Q: The target is sulfiredoxin from Schizosaccharomyces pombe: MTSIHTGSNNNIVELDMSELIRPIPPVLDMNKVNSMMETMTGKTPPASCGLTSEDLEAGELPPVDVLTFKKSGKPYYFAFGGCHRLRAHDEAGRKKVRCKLVNCSPNTLRLYLGASANKFLDSD

The starting antibody Fv, numbered sequentially along each chain, is: VH: EVQLVQSGAEVKKPGSSVKVSCKASGGNFLRQTISWVRQAPGQGLEWMGGILTIFDTANYAQKFQGRVTITADESTSTAYMELSSLRSEDTAVYYCARLPTNYITLRDNSGSWGQGTLVTVSS VL: NFMLTQPHSVSESPGKTVTISCTRSSGISGGNYFYWYQQRPGSAPTTVIYRNNRRASGVPDRFSGSIDSSSNSASLTISGLKTEDEADYYCQSSQRSTFILVFGGGTKLTVL

Co-folded model of the target and the binder:
Amino acid sequence: MTSIHTGSNNNIVELDMSELIRPIPPVLDMNKVNSMMETMTGKTPPASCGLTSEDLEAGELPPVDVLTFKKSGKPYYFAFGGCHRLRAHDEAGRKKVRCKLVNCSPNTLRLYLGASANKFLDSD
Amino acid sequence: EVQLVQSGAEVKKPGSSVKVSCKASGGNFLRQTISWVRQAPGQGLEWMGGILTIFDTANYAQKFQGRVTITADESTSTAYMELSSLRSEDTAVYYCARLPTNYITLRDNSGSWGQGTLVTVSS
Amino acid sequence: NFMLTQPHSVSESPGKTVTISCTRSSGISGGNYFYWYQQRPGSAPTTVIYRNNRRASGVPDRFSGSIDSSSNSASLTISGLKTEDEADYYCQSSQRSTFILVFGGGTKLTVL
Repeated sequence: MTSIHTGSNNNIVELDMSELIRPIPPVLDMNKVNSMMETMTGKTPPASCGLTSEDLEAGELPPVDVLTFKKSGKPYYFAFGGCHRLRAHDEAGRKKVRCKLVNCSPNTLRLYLGASANKFLDSD
Repeated sequence: EVQLVQSGAEVKKPGSSVKVSCKASGGNFLRQTISWVRQAPGQGLEWMGGILTIFDTANYAQKFQGRVTITADESTSTAYMELSSLRSEDTAVYYCARLPTNYITLRDNSGSWGQGTLVTVSS
Repeated sequence: NFMLTQPHSVSESPGKTVTISCTRSSGISGGNYFYWYQQRPGSAPTTVIYRNNRRASGVPDRFSGSIDSSSNSASLTISGLKTEDEADYYCQSSQRSTFILVFGGGTKLTVL
């Protein structure tokens, strides 16, 4: 069996939260944010519904999925999801967040951004 | 870290237009949200509009819709605000500022304000 | 659309504590951040508090921010008042689904 559908080469890095761009307005449930903050501070782990202790260490949240794209030699980091985790990191005073980086093509970026991508992709 | 430097004071006649510039230095211009805020003499701060430089997307307060145009030029790292059909009530100091939104980044804590541009509209 | 309402003025003696309120008129805050700016006469505003309760660089720790999500409001508290704190103070927040920003009407703080 090839490793193709396991995607085993996760490119997980820590990024400064100021480097992340959120092109979609967040819709936040503050109860969910508060629960994630409790996990990050080690107070109470979430209820055991679908998570195992081996998937998450105490004080850890899953990495945020981040699309990367280079423009004129500079990397840009787009977070289209993970709004609750990102808010929880900010509320907990964290400067960095674990991110799973996925390189994206111009076409992929256009799918997510629509017409907004054209100005970004066409300027050099 | 980000510095905003605005164009100089202007004296305008009613019915004309004014275009104020705001040059950003430091940081990455495409990661900025540039707002325009005015303050009439003795009055409070009034948000006019802003631009997401990465997407060249401007939004305006309802009061100014149709009279204000906000643009950005990545090559010069400069934002512009143009206010048309000027009246004496438009006499104010006009500021550009990096004002955060929940929209682009969670950690944009920039409080950088330009020095202000006095626009005087007199007949 | 919403408004942010602040008292027009507050005054207090040096060494005392003052609290300036900022109340959103309608709608759900939805986790939107509140910001506070200080403006002295003839000067551009400067940031005092960002993201509800974080002090901007160089701001003394006698300045603090808080929110009350049940009443859809924010507060700026200044303890140990000094005469140099005399200024106008503005709160600011944003609409949930756009980057439309709203300022409060401002509060003139007098230190007598």

A: All the structures and binding outcomes here are computed predictions, not measurements.

Q: What happens with heavy I to V at position 104 and R to P at position 107?

A: Predicted binding is essentially unchanged. Heavy V104 loses the backbone hydrogen bond to target R22, but heavy Y103 picks it up, which may compensate. Heavy P107 rests against target S18. Neither replacement is kept.

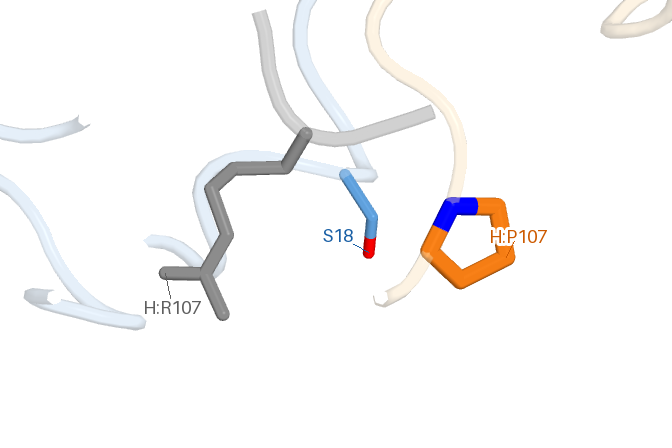
Heavy R to P at position 107 near target S18, with the old binder overlaid on the new pose, the old side chain gray, the new orange and the target blue. The close-ups each come from a single predicted structure, whose polar contacts are dashed; the text goes by what most predictions agree on, which may be fewer bonds.

Q: What about heavy N to D at position 28 with light G to R at position 30?

A: A slight predicted gain makes this the running best. Heavy position 28 trades a hydrogen bond to target Y76 for a salt bridge with target K74. Light R30 finds no stable contact, so the charge pair is the likelier cause, though the replacements are not tested separately.

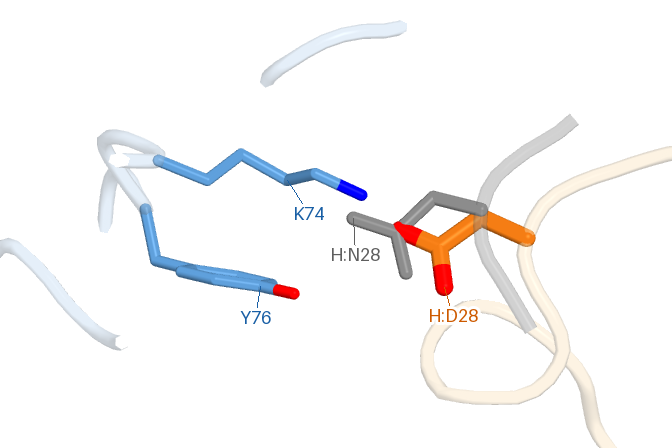
Heavy N to D at position 28, with target K74 and Y76.

Q: And heavy I to V at position 104 with T to Y at position 105?

A: Predicted binding stays level, so neither is kept. Where threonine only grazed the target, heavy Y105 lies against M17, R22 and D90 and hydrogen-bonds to R22. Heavy V104 again loses its backbone bond, possibly offsetting this.

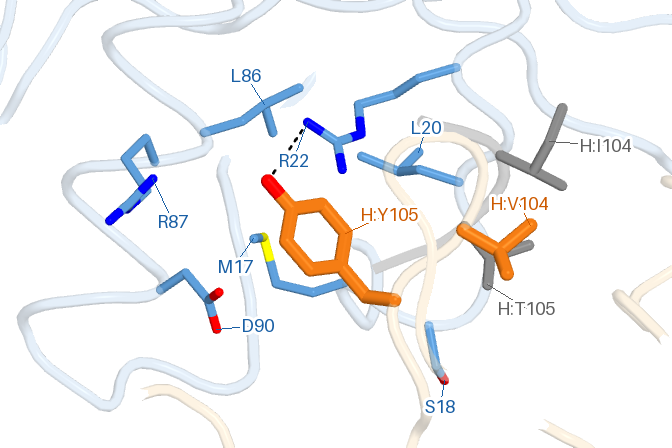
The replacements at heavy 104 and 105, near target M17, R22 and D90.

Q: How about heavy R to N at position 31 and T to V at position 53, plus light A to P at position 56?

A: There is no clear predicted change, and the running best stands. The shorter heavy N31 loses arginine's hydrogen bond to the target E19 backbone. The other two positions make no lasting target contact before or after.

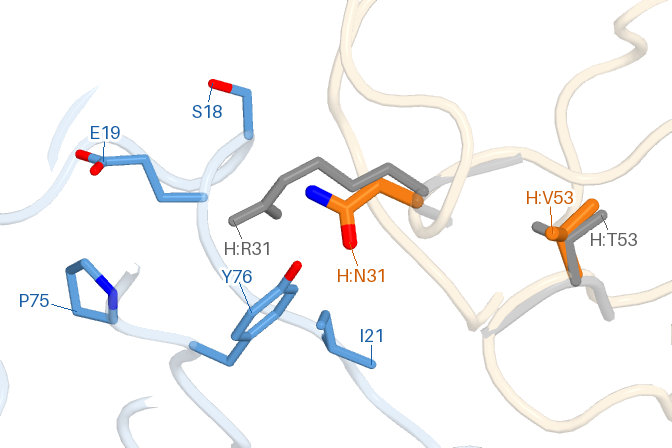
The replacements at heavy 31 and 53, with target E19, I21 and Y76.

Q: What of heavy I to L at position 54 and I to E at position 104, with light S to W at position 97?

A: The predicted loss is large, and the variant is dropped. Previously, heavy I54 nestled against target Y76, F78 and F120, heavy I104 bonded to the target R22 backbone, and light S97 brushed target P25. The variant cannot be placed reliably, so contacts cannot explain the loss.

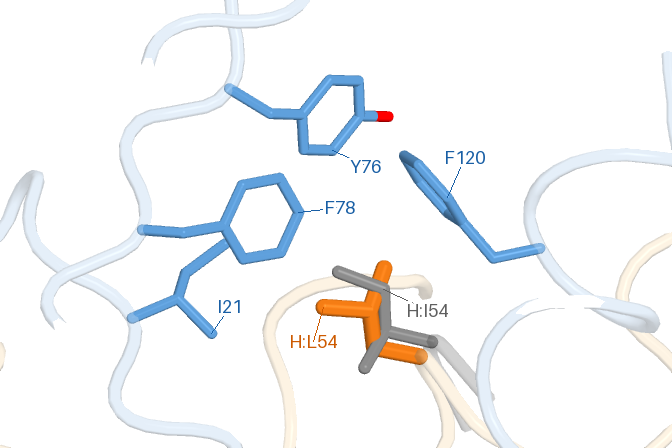
Heavy I to L at position 54, with target Y76, F78 and F120.

Q: And heavy Y to K at position 103, with light G to E at position 31 and R to F at position 54?

A: These are predicted to impair binding slightly and are discarded. Heavy K103 gives up ring contacts with target P25 and P26 for a backbone bond to R22. Light E31 reaches target M30, while light F54 cannot supply arginine's hydrogen bond to target D90. The binder shifts and loses other D90 contacts, a plausible cost.

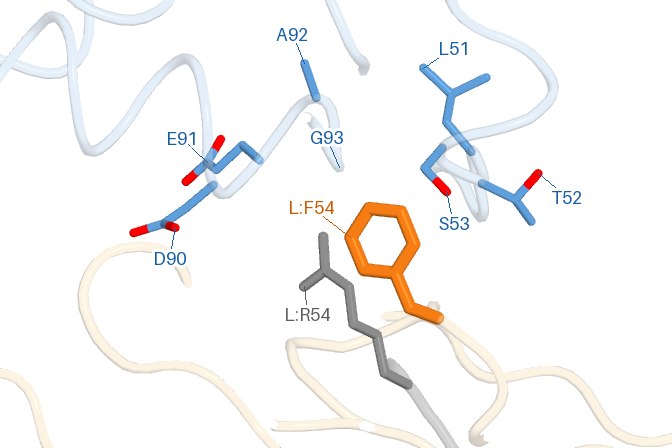
Light R to F at position 54, near target T52, S53, D90 and G93.

Q: What about heavy I to Y at position 104, with light G to S at position 31 and Q to E at position 95?

A: Predicted binding holds steady, and none is kept. Heavy Y104 and light S31 preserve their backbone bonds while adding contacts, the former with target I21 and the latter with target L28 and M30. Light E95 has no stable target partner.

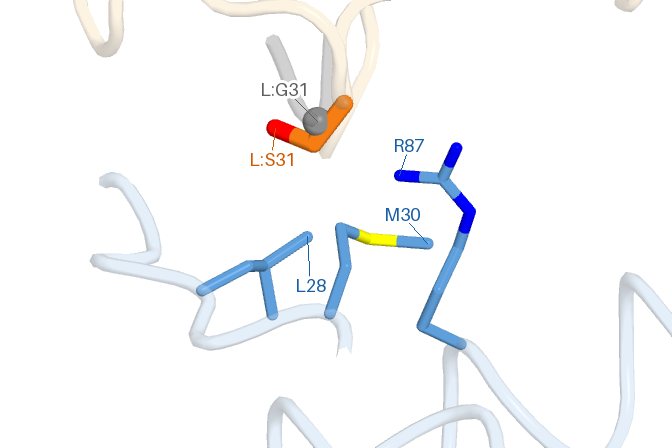
Light G to S at position 31, with target L28, M30 and R87.

Q: How do heavy N to G at position 102 and T to Y at position 105 fare with light S to G at position 97?

A: They are predicted to improve binding and become the running best. Heavy Y105 lays its ring against target M17 and R22, while both glycines, like their predecessors, only skim the target. Heavy R107 gains a salt bridge to target D16. The same tyrosine brought no gain in an earlier combination, so perhaps flexible glycines help it settle.

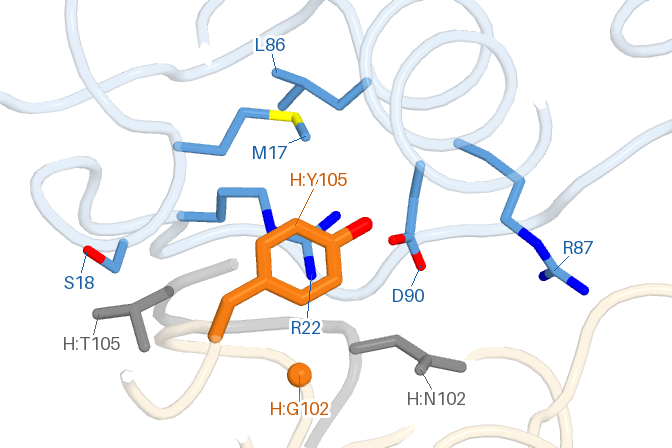
The replacements at heavy 102 and 105 near target M17 and R22, with the old binder overlaid on the new pose.

Q: And heavy R to Q at position 31, Y to E at position 103 and R to Y at position 107?

A: This is probably a predicted loss, so it is set aside. Heavy E103 forms salt bridges with target R22 and R87. However, heavy Q31 exchanges backbone partners at target S18 and E19 for K74, and heavy Y107 loses the bridge to target D16. Those losses may outweigh the new charge pairs.

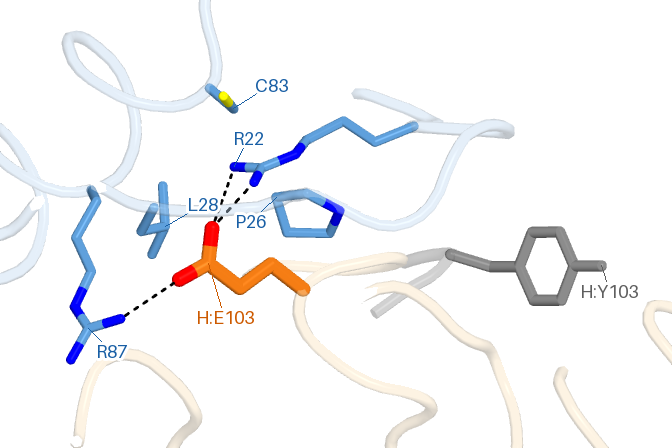
Heavy Y to E at position 103 near target R22 and R87, with the old binder overlaid on the new pose.

Q: What of heavy R to T at position 31 and Y to L at position 105, with light F to L at position 99?

A: A predicted loss is again likely, and none is kept. Heavy T31 disengages, heavy L105 touches target I21 instead of M17 and R22, and light L99 retains target P25 but loses P23 and I24. The smaller side chains may fill the interface less well.

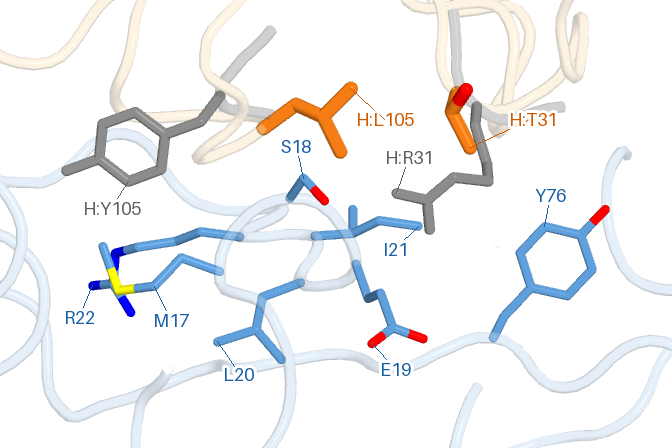
The replacements at heavy 31 and 105, with target M17, E19, I21 and R22.

Q: How about heavy G to D at position 102, with light R to G at position 30 and F to N at position 99?

A: Predicted binding hardly moves, leaving the running best in place. Light G30 loosens contact with target M30, as light N99 does with target P23 to P25. Heavy D102 may compensate by meeting target P26 and bonding through its backbone to target R22.

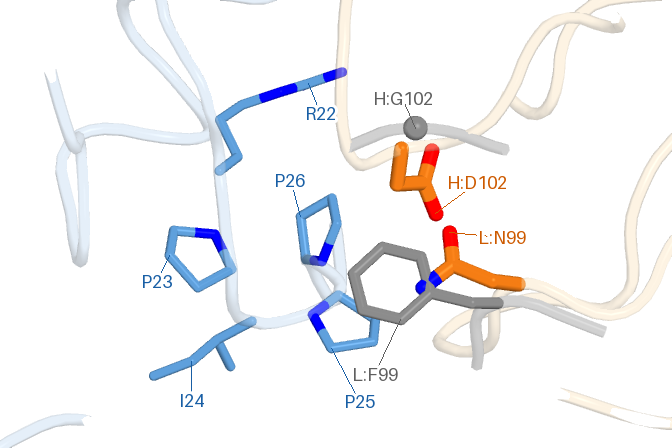
The replacements at light 99 and heavy 102, along target R22 to P26.

Q: And heavy R to N at position 31 and I to Q at position 104, with light N to Y at position 52?

A: The prediction is about the same, so none carries forward. Heavy N31 loses the bonds to target S18 and E19, and polar heavy Q104 only brushes target I21, where isoleucine sat closely. Light Y52 gains a hydrogen bond to target R87.

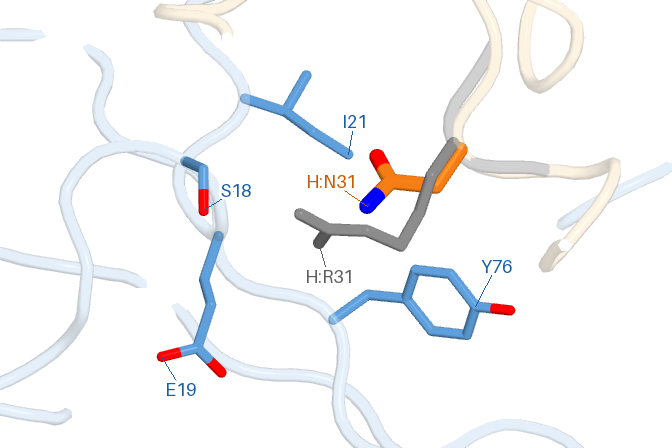
Heavy R to N at position 31, with target S18, E19 and Y76.

Q: What happens with heavy L to M at position 30 and light Y to K at position 33?

A: The pair is predicted to impair binding greatly and is dropped. Heavy M30 gives up leucine's fit against target K71, Y76 and F120. Light K33 loses tyrosine's hydrogen bonds to target R87 and D90 and, despite pairing with target E91, puts positive charge beside R87. Repulsion and lost packing could both contribute.

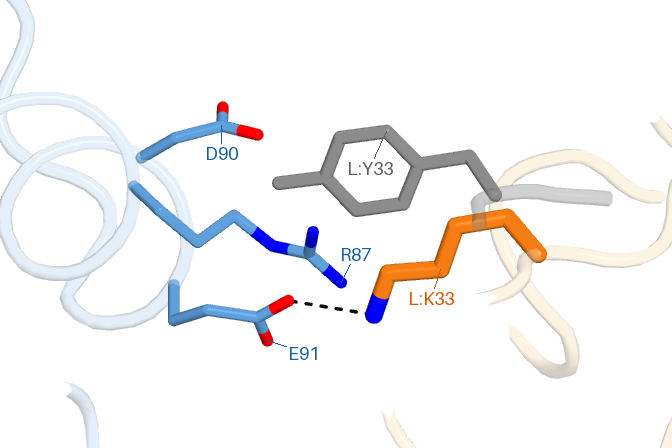
Light Y to K at position 33, with target R87, D90 and E91.

Q: What about heavy L to W at position 30 and G to Y at position 102, with light R to Y at position 54?

A: Predicted binding is comparable, and the running best stays. Heavy W30 keeps leucine's partners and adds target K119, while heavy Y102 spreads over target R22 and I24 to P26. Possibly cancelling this, light Y54 loses the salt bridge to target D90 and heavy F55 leaves target F78 and F120.

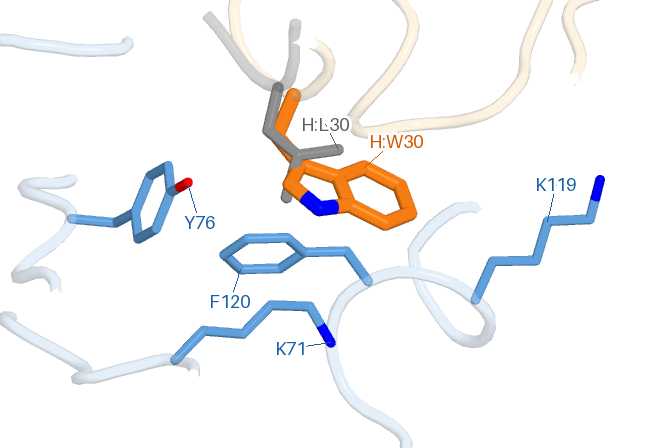
Heavy L to W at position 30, with target K71, Y76, K119 and F120.

Q: And heavy L to W at position 52, Y to D at position 103 and Y to W at position 105?

A: No real change is predicted, and none is kept. Heavy W52 reaches target R22 and P23, while heavy D103 leaves P23 but still bonds to R22. Heavy W105 exchanges target M17 for P26, C83, L86 and R87. Broader contact evidently does not guarantee a predicted gain.

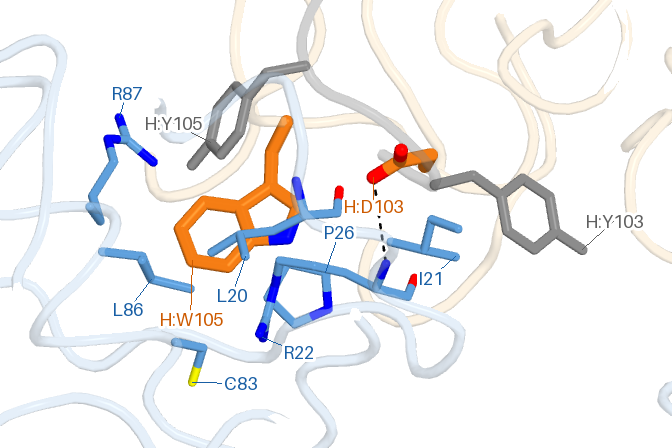
The replacements at heavy 103 and 105 near target R22, L86 and R87, with the old binder overlaid on the new pose.

Q: How about heavy I to L at position 54 and T to E at position 57, with light F to Y at position 99?

A: This brings a predicted gain and a new running best. Light Y99 keeps a ring against target I24 and P25 and adds hydrogen bonds to the target R22 and I24 backbones, plausibly through its hydroxyl. Heavy L54 retains only target F120, and heavy E57, like threonine, skims target S116. Nearby, heavy D56 trades its salt bridge with target K119 for bonds to the target backbone. No replacement can take sole credit.

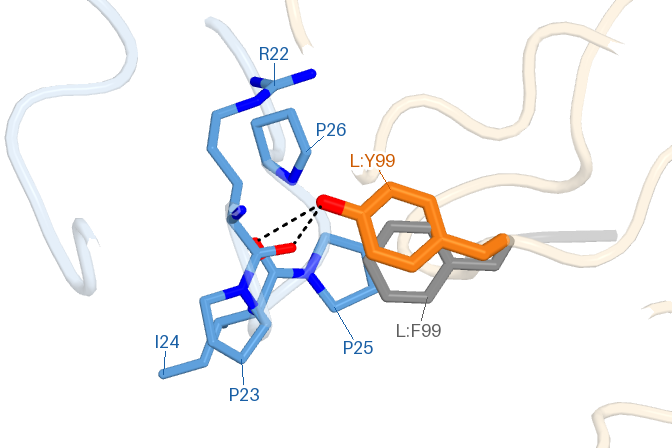
Light F to Y at position 99, along target R22 to P26.

Q: Which design is best overall?

A: That variant, with a large predicted gain over the start and a moderately confident modelled interface. It carries heavy D28, L54, E57, G102 and Y105, and light R30, G97 and Y99: VH: EVQLVQSGAEVKKPGSSVKVSCKASGGDFLRQTISWVRQAPGQGLEWMGGILTLFDEANYAQKFQGRVTITADESTSTAYMELSSLRSEDTAVYYCARLPTGYIYLRDNSGSWGQGTLVTVSS VL: NFMLTQPHSVSESPGKTVTISCTRSSGISRGNYFYWYQQRPGSAPTTVIYRNNRRASGVPDRFSGSIDSSSNSASLTISGLKTEDEADYYCQSSQRGTYILVFGGGTKLTVL

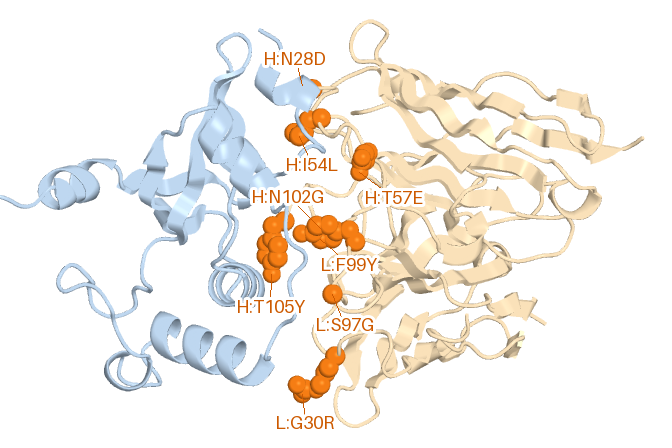
The final complex, with the target pale blue, the binder pale orange and the replaced side chains as orange spheres.

Q: What does this target want from a binder?

A: Along target M17 to P26, the predictions favor aromatic rings and backbone hydrogen bonds, supplied by tyrosines at heavy 103 and 105 and light 99. Around target Y76, L113 and F120, they favor hydrophobic side chains at heavy 30, 54 and 55. Nearby, acidic heavy D28 pairs with target K74, and heavy R31 and D56 bond to the target backbone. At target R87 and D90, they favor light Y33 for hydrogen bonding, with light R51 and R54 pairing with the acid.

They argue against lysine beside target R87 combined with looser packing at heavy 30, and probably against shrinking several large contact residues together. Since every variant combines replacements, these preferences remain inferences.